Editing a nanobody against a MaoC-like domain-containing protein

The target is a bacterial MaoC-like domain-containing protein: MSKTVVAPNISSLPDLVGTALGPSSWLTVSQSRIDDFARATGDDQWIHVDVERAKRESPFGQTIAHGYLTVSLASTLLPEIFRVEECSHVINYGVEKVRLKEPVYADSRMRLTGEISSVRKVSGGAARIVISLACEVEGARRAVCTAKGIYIYFP

The starting binder is a nanobody, numbered sequentially rather than by an antibody scheme: QVQLAESGGGLVQAGGSLRLSCAASGRNSNFNVRGWFRQAPGKERDFVAGIEWESGRTYYADSVKGRFTITRDNYKNTLYLQMDSLKPEDTAVYYCKGFDIDLATSSSYEVWGQGTLVTVSS

A model of the two together, with the target as the first chain:
Amino acid sequence: MSKTVVAPNISSLPDLVGTALGPSSWLTVSQSRIDDFARATGDDQWIHVDVERAKRESPFGQTIAHGYLTVSLASTLLPEIFRVEECSHVINYGVEKVRLKEPVYADSRMRLTGEISSVRKVSGGAARIVISLACEVEGARRAVCTAKGIYIYFP
Amino acid sequence: QVQLAESGGGLVQAGGSLRLSCAASGRNSNFNVRGWFRQAPGKERDFVAGIEWESGRTYYADSVKGRFTITRDNYKNTLYLQMDSLKPEDTAVYYCKGFDIDLATSSSYEVWGQGTLVTVSS
């Protein structure tokens, strides 16, 4: 069961620094999803897409997701763990300090956790928020990916 | 020049045990993933077991789960395979393989050992 932290408005955001977020629901990183990402990016290396070869030659005995797919999926899961009610829109401004720590195997379940690291007011009543993000995989002993997401919320 | 040196193969009776070692040496021998593979006579080479070097997370082929244990010794830069409850179908040349995998680009550098023969008699 995911738990969503909901800020009522932008002016309340500074009070949320240090707040733990999530976990989100589990999302399956299916082979089909990996294949789609390979097609979209052109990164069709055998360790991601060649299931039969991976069974024989991979040190994992199976295919793995692209590291950047796991980072990319955070955007799908973030709304499950954090929202701002009274805002017009949010801009995904960037991501920094991405660390890819462990492989993510095909058909693993992944979820998102986070922590609000900082909030800075910017012009026009908007706020720039940094969220420390961690992607967790069912059965892994530590986060498989960490990053700092940078978001701007507009009134 | 990196080298992988397997040892510990030999002849053993069914139900017995063997321990294989694979010492990694040379420049760039700090593979972040390593594994054991085997090739039985007349068959293709197949995955046996793998280990993520830093985390210690392990993976096993279904045919060896519960009987084989992959371990590592970081100080000796050595990979091990403890093989228990050996069966005649485990007879194969066993190869150590080192992988240095970049998770962002999925580029890899791979090195195979020369192999060590394991024969399991009935």

Every structure and outcome here comes from computation, and nothing has been measured.

Problem: The first step changes the binder's tyrosine 59 to threonine, in CDR2. The tyrosine lies against target Phe60 and Tyr105 and hydrogen-bonds to the latter. What happens?

Solution: Predicted affinity is much higher, and this design becomes the current lead. Thr59 keeps only the Phe60 contact, while binder Arg57 gains a hydrogen bond to the backbone of target Pro103. Removing the ring may let the neighbouring arginine settle more favorably.

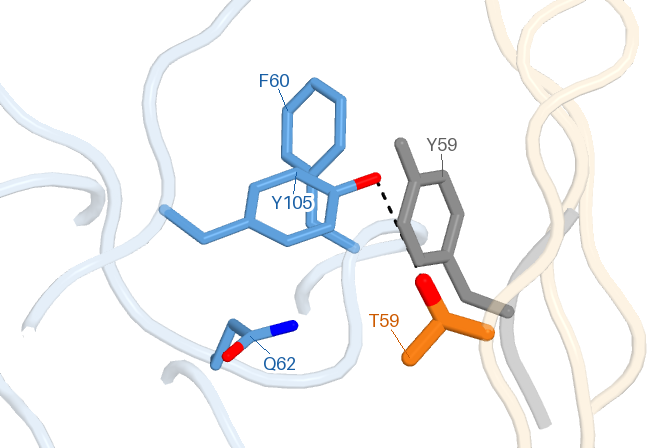
Tyrosine 59 (gray) to threonine (orange), with target Phe60, Gln62 and Tyr105 in blue. Dashes in these pictures mark polar contacts in a single prediction; only those that persist from model to model count as bonds in the text.

Problem: In CDR3, binder Lys97 hydrogen-bonds to the backbone of target Glu57. How does lysine 97 to tyrosine fare?

Solution: It comes out behind in the prediction. Tyr97 instead touches target Pro59 and bonds to its backbone, while binder Val33 loses its contact with that proline. The ring probably displaces useful neighbours.

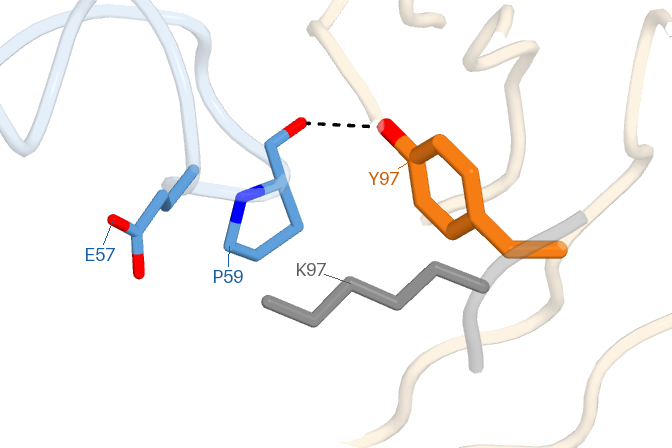
Lysine 97 to tyrosine, beside target Glu57 and Pro59.

Problem: Binder Thr105, in CDR3, makes a backbone hydrogen bond to target Gln45. What follows from threonine 105 to valine?

Solution: The modelled interface deteriorates. The bond survives, so the contacts do not explain the loss. Valine has nearly the same shape as threonine, which hints that the hydroxyl matters.

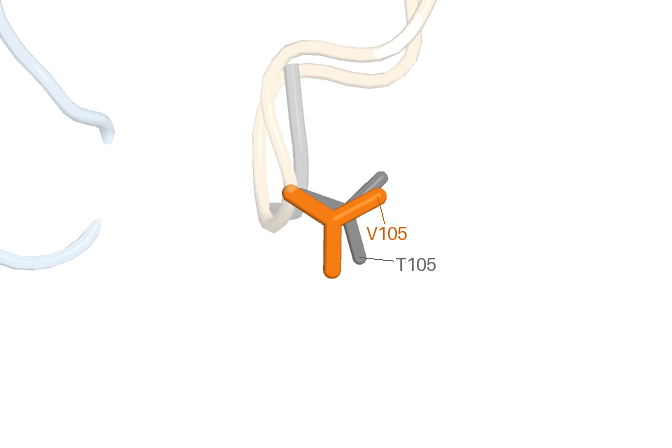
Threonine 105 to valine, with no target residue near enough to draw.

Problem: What about threonine 105 to alanine, shrinking the residue that bonds to target Gln45?

Solution: This is a poorer predicted binder than the current lead. The backbone bond stays, but binder Lys97 loses its bond to target Glu57, and binder Glu44 and Phe99 no longer rest against target Arg56 and Ile47, respectively. Threonine may help hold the loop in shape.

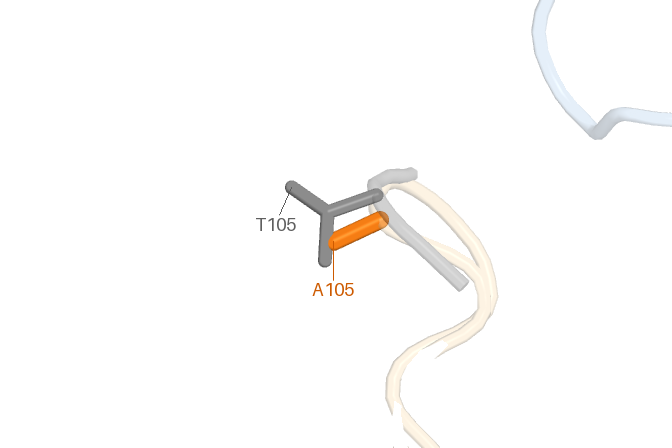
Threonine 105 to alanine, with no target residue in drawing range.

Problem: Binder Arg57, in CDR2, forms a salt bridge with target Glu102, bonds to the Pro103 backbone and leans on Tyr105. What does arginine 57 to isoleucine do?

Solution: Predicted affinity is much lower. Ile57 only grazes target Glu102 and Tyr105. A short hydrocarbon side chain offers neither charge nor hydrogen bonds, which likely accounts for the drop.

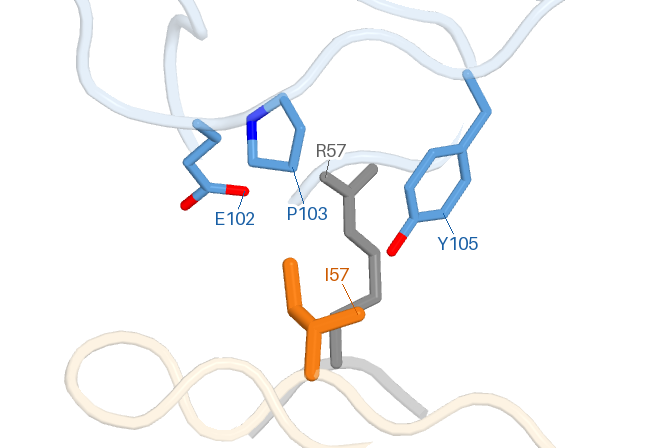
Arginine 57 to isoleucine, with target Glu102, Pro103 and Tyr105.

Problem: This step takes the binder's threonine 105 to arginine, at the backbone link to target Gln45. How does a long, charged side chain do here?

Solution: It falls far behind in the prediction. The link persists and no contact change accounts for the result, though the loop may accommodate bulk poorly.

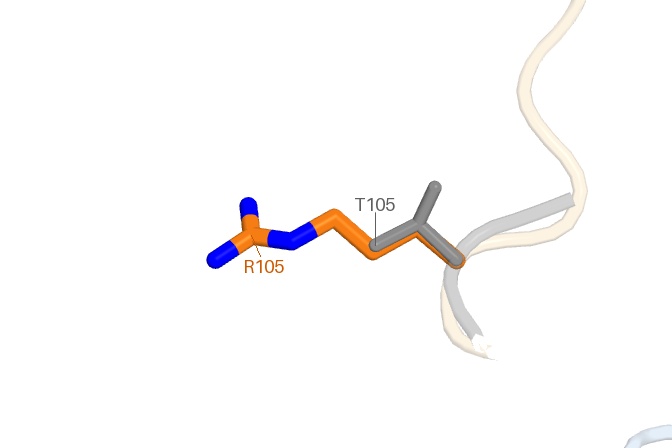
Threonine 105 to arginine, with no target residue close enough to show.

Problem: Asparagine is compact and polar. With the same bond to target Gln45 in play, what comes of threonine 105 to asparagine?

Solution: The edit is expected to reduce affinity. That bond remains and binder Phe47 gains contact with target Arg56, but the contacts lost with alanine disappear again. Polarity alone apparently cannot replace threonine.

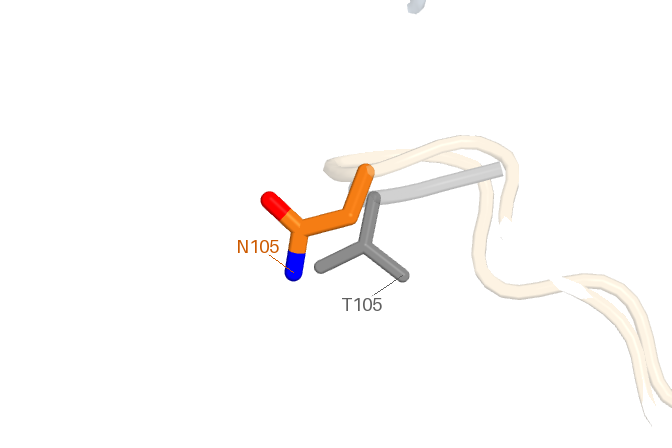
Threonine 105 to asparagine, with no target residue near enough to appear.

Problem: Binder Leu103, in CDR3, nestles against target Leu100, Glu102 and Pro103, and shares a backbone hydrogen bond with Gly67. What is the effect of leucine 103 to isoleucine?

Solution: The modelled interface deteriorates sharply. Ile103 keeps Glu102 and Pro103 but loses Leu100 and the Gly67 bond. Branching next to the backbone probably spoils the fit, even with size unchanged.

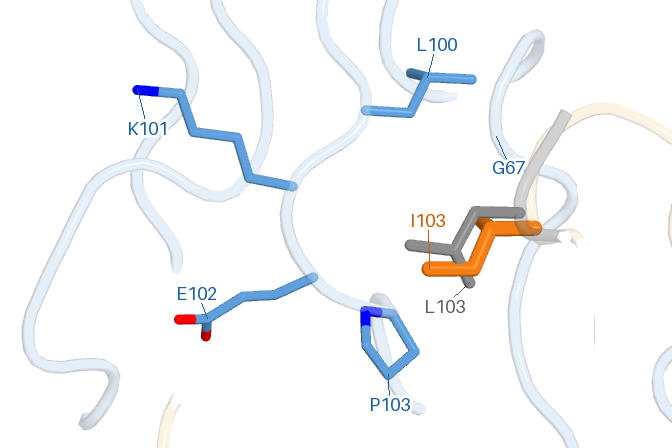
Leucine 103 to isoleucine, among target Gly67, Leu100, Glu102 and Pro103.

Problem: Methionine is long and flexible but uncharged. How does arginine 57 to methionine fare, where the binder meets target Glu102, Pro103 and Tyr105?

Solution: It gives a far poorer predicted binder. Met57 makes only glancing contact with Glu102 and Tyr105. Together with the isoleucine result, this suggests that the site needs arginine's charge and polar tip.

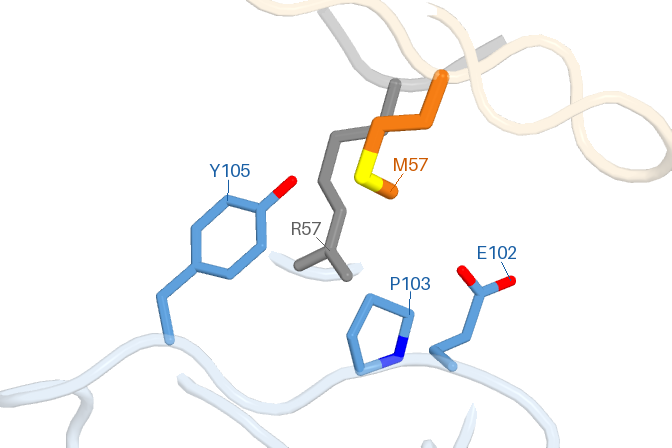
Arginine 57 to methionine, with target Glu102, Pro103 and Tyr105.

Problem: In CDR1, binder Val33 sits against target Pro59 and Phe60. What results from valine 33 to tryptophan?

Solution: Predicted affinity is far lower. Trp33 touches Phe60 and Pro103 but leaves Pro59, and CDR2 picks up polar contacts with target Arg141 and Arg142. The large ring may push the binder into a less favorable position despite these gains.

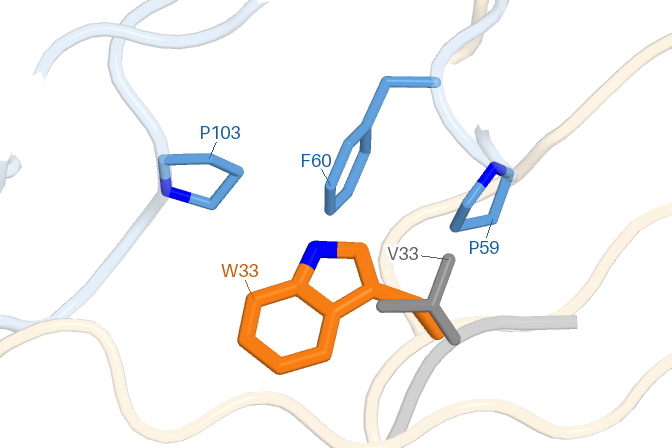
Valine 33 to tryptophan, near target Pro59, Phe60 and Pro103.

Problem: Binder Phe99, in CDR3, contacts target Ile47 and Pro59. How does phenylalanine 99 to methionine compare?

Solution: The modelled interface improves, and the edit joins Thr59 in the current lead. Met99 keeps both contacts and also reaches target Trp46. A flexible chain may follow this hydrophobic surface better than a rigid ring.

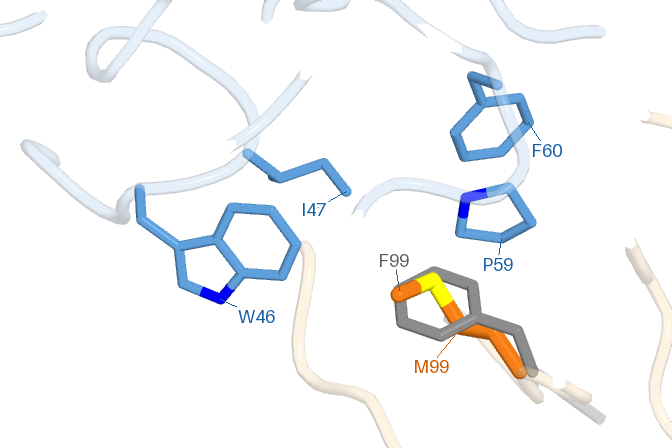
Phenylalanine 99 to methionine, with target Trp46, Ile47, Pro59 and Phe60.

Problem: Binder Arg34, in CDR1, just brushes target Pro59. What happens with arginine 34 to phenylalanine?

Solution: Predicted affinity is about the same, and the edit is not kept. Phe34 is similarly peripheral. Binder Phe47 gains packing and a backbone bond with target Arg56 while Met99 loses target Trp46, changes that may cancel.

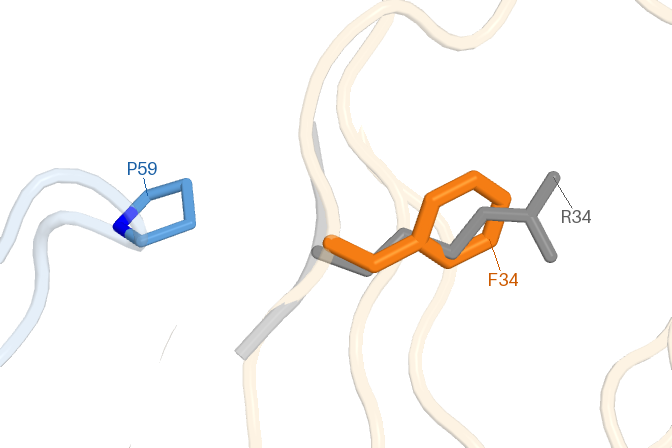
Arginine 34 to phenylalanine, near target Pro59.

Problem: Binder Glu52, in CDR2, touches target Pro103, hydrogen-bonds to Tyr105 and lies close to Glu102. What does glutamate 52 to leucine bring?

Solution: It comes out ahead in the prediction and enters the current lead. Leu52 rests against target Phe60, Glu102 and Pro103, and binder Ser55 gains a hydrogen bond to Glu102. Binder Arg57 gives up its bond to target Pro103 and touches Ala140. Relief of the repulsion between glutamates, plus nonpolar packing, probably outweighs the lost bonds.

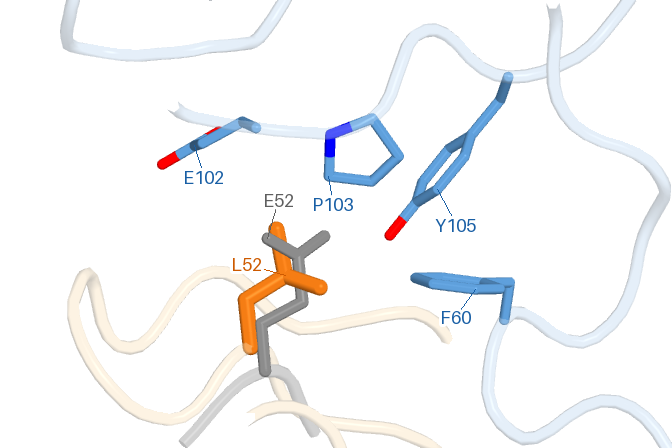
Glutamate 52 to leucine, with target Phe60, Glu102, Pro103 and Tyr105.

Problem: Binder Thr105 still makes its backbone bond to target Gln45. How does threonine 105 to tyrosine turn out?

Solution: The edit is expected to reduce affinity greatly. The tyrosine loses that bond and scarcely reaches target Asp43. Binder Thr59 and Ser108 gain hydrogen bonds, but Met99 loses target Ile47. As with arginine, bulk may distort the loop.

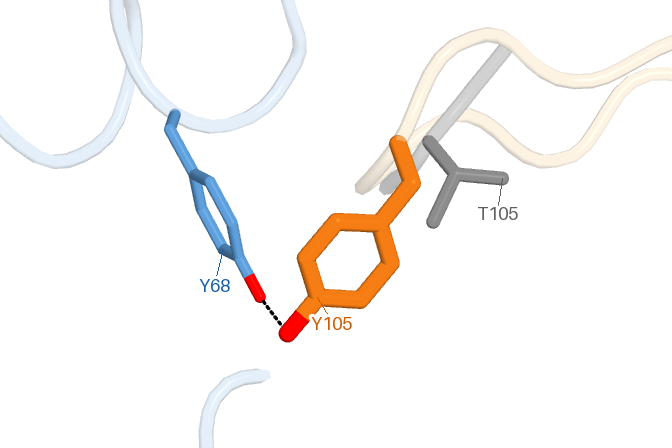
Threonine 105 to tyrosine, near target Tyr68.

Problem: In CDR2, binder Ser55 hydrogen-bonds to target Glu102. What follows from serine 55 to valine?

Solution: The prediction is essentially level, so the current lead stands. Val55 lies against Glu102 without bonding to it, suggesting that the bond contributes little or that packing makes up for it.

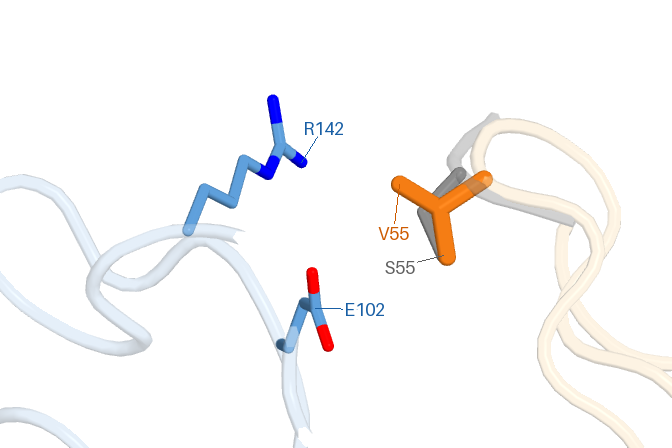
Serine 55 to valine, with target Glu102 and Arg142.

The best design overall carries tyrosine 59 to threonine, phenylalanine 99 to methionine and glutamate 52 to leucine. It is a far better predicted binder than the start, and its interface is modelled with confidence.

Its sequence is: QVQLAESGGGLVQAGGSLRLSCAASGRNSNFNVRGWFRQAPGKERDFVAGILWESGRTTYADSVKGRFTITRDNYKNTLYLQMDSLKPEDTAVYYCKGMDIDLATSSSYEVWGQGTLVTVSS

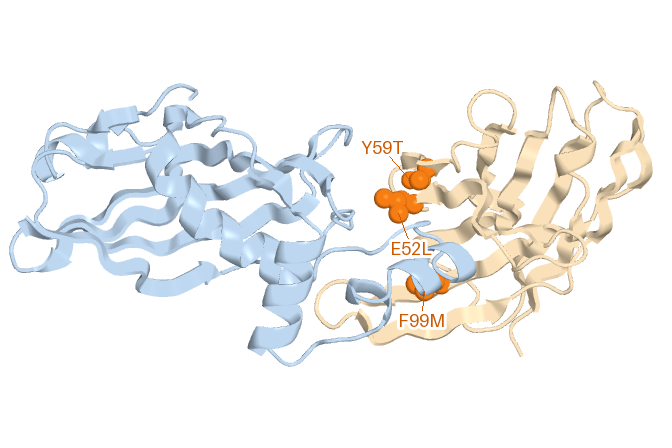
The final complex, with the target pale blue, the binder pale orange and the side chains that differ from the start as orange spheres.

The predictions favor a binder that covers the target's Pro59–Phe60 and Glu102–Pro103 loops with nonpolar side chains of modest size. On the binder, that means valine at 33, leucine at 52 and 103, and flexible methionine at 99, which extends to target Trp46 and Ile47. Opposite target Glu102, they favor a positive arginine at 57 and no negative charge at 52. They also prefer threonine to tyrosine at 59, lysine to tyrosine at 97, and threonine to every alternative tried at 105. Framework residues Phe37, Glu44 and Phe47 line the target stretch from Lys55 to Gly61, though no step tests them.

Binder positions 34 and 55 tolerate the edits tried. The changes to avoid, by these predictions, are large rings at 33, 97 or 105, arginine at 105, isoleucine at 103, and an uncharged hydrophobic residue in place of Arg57.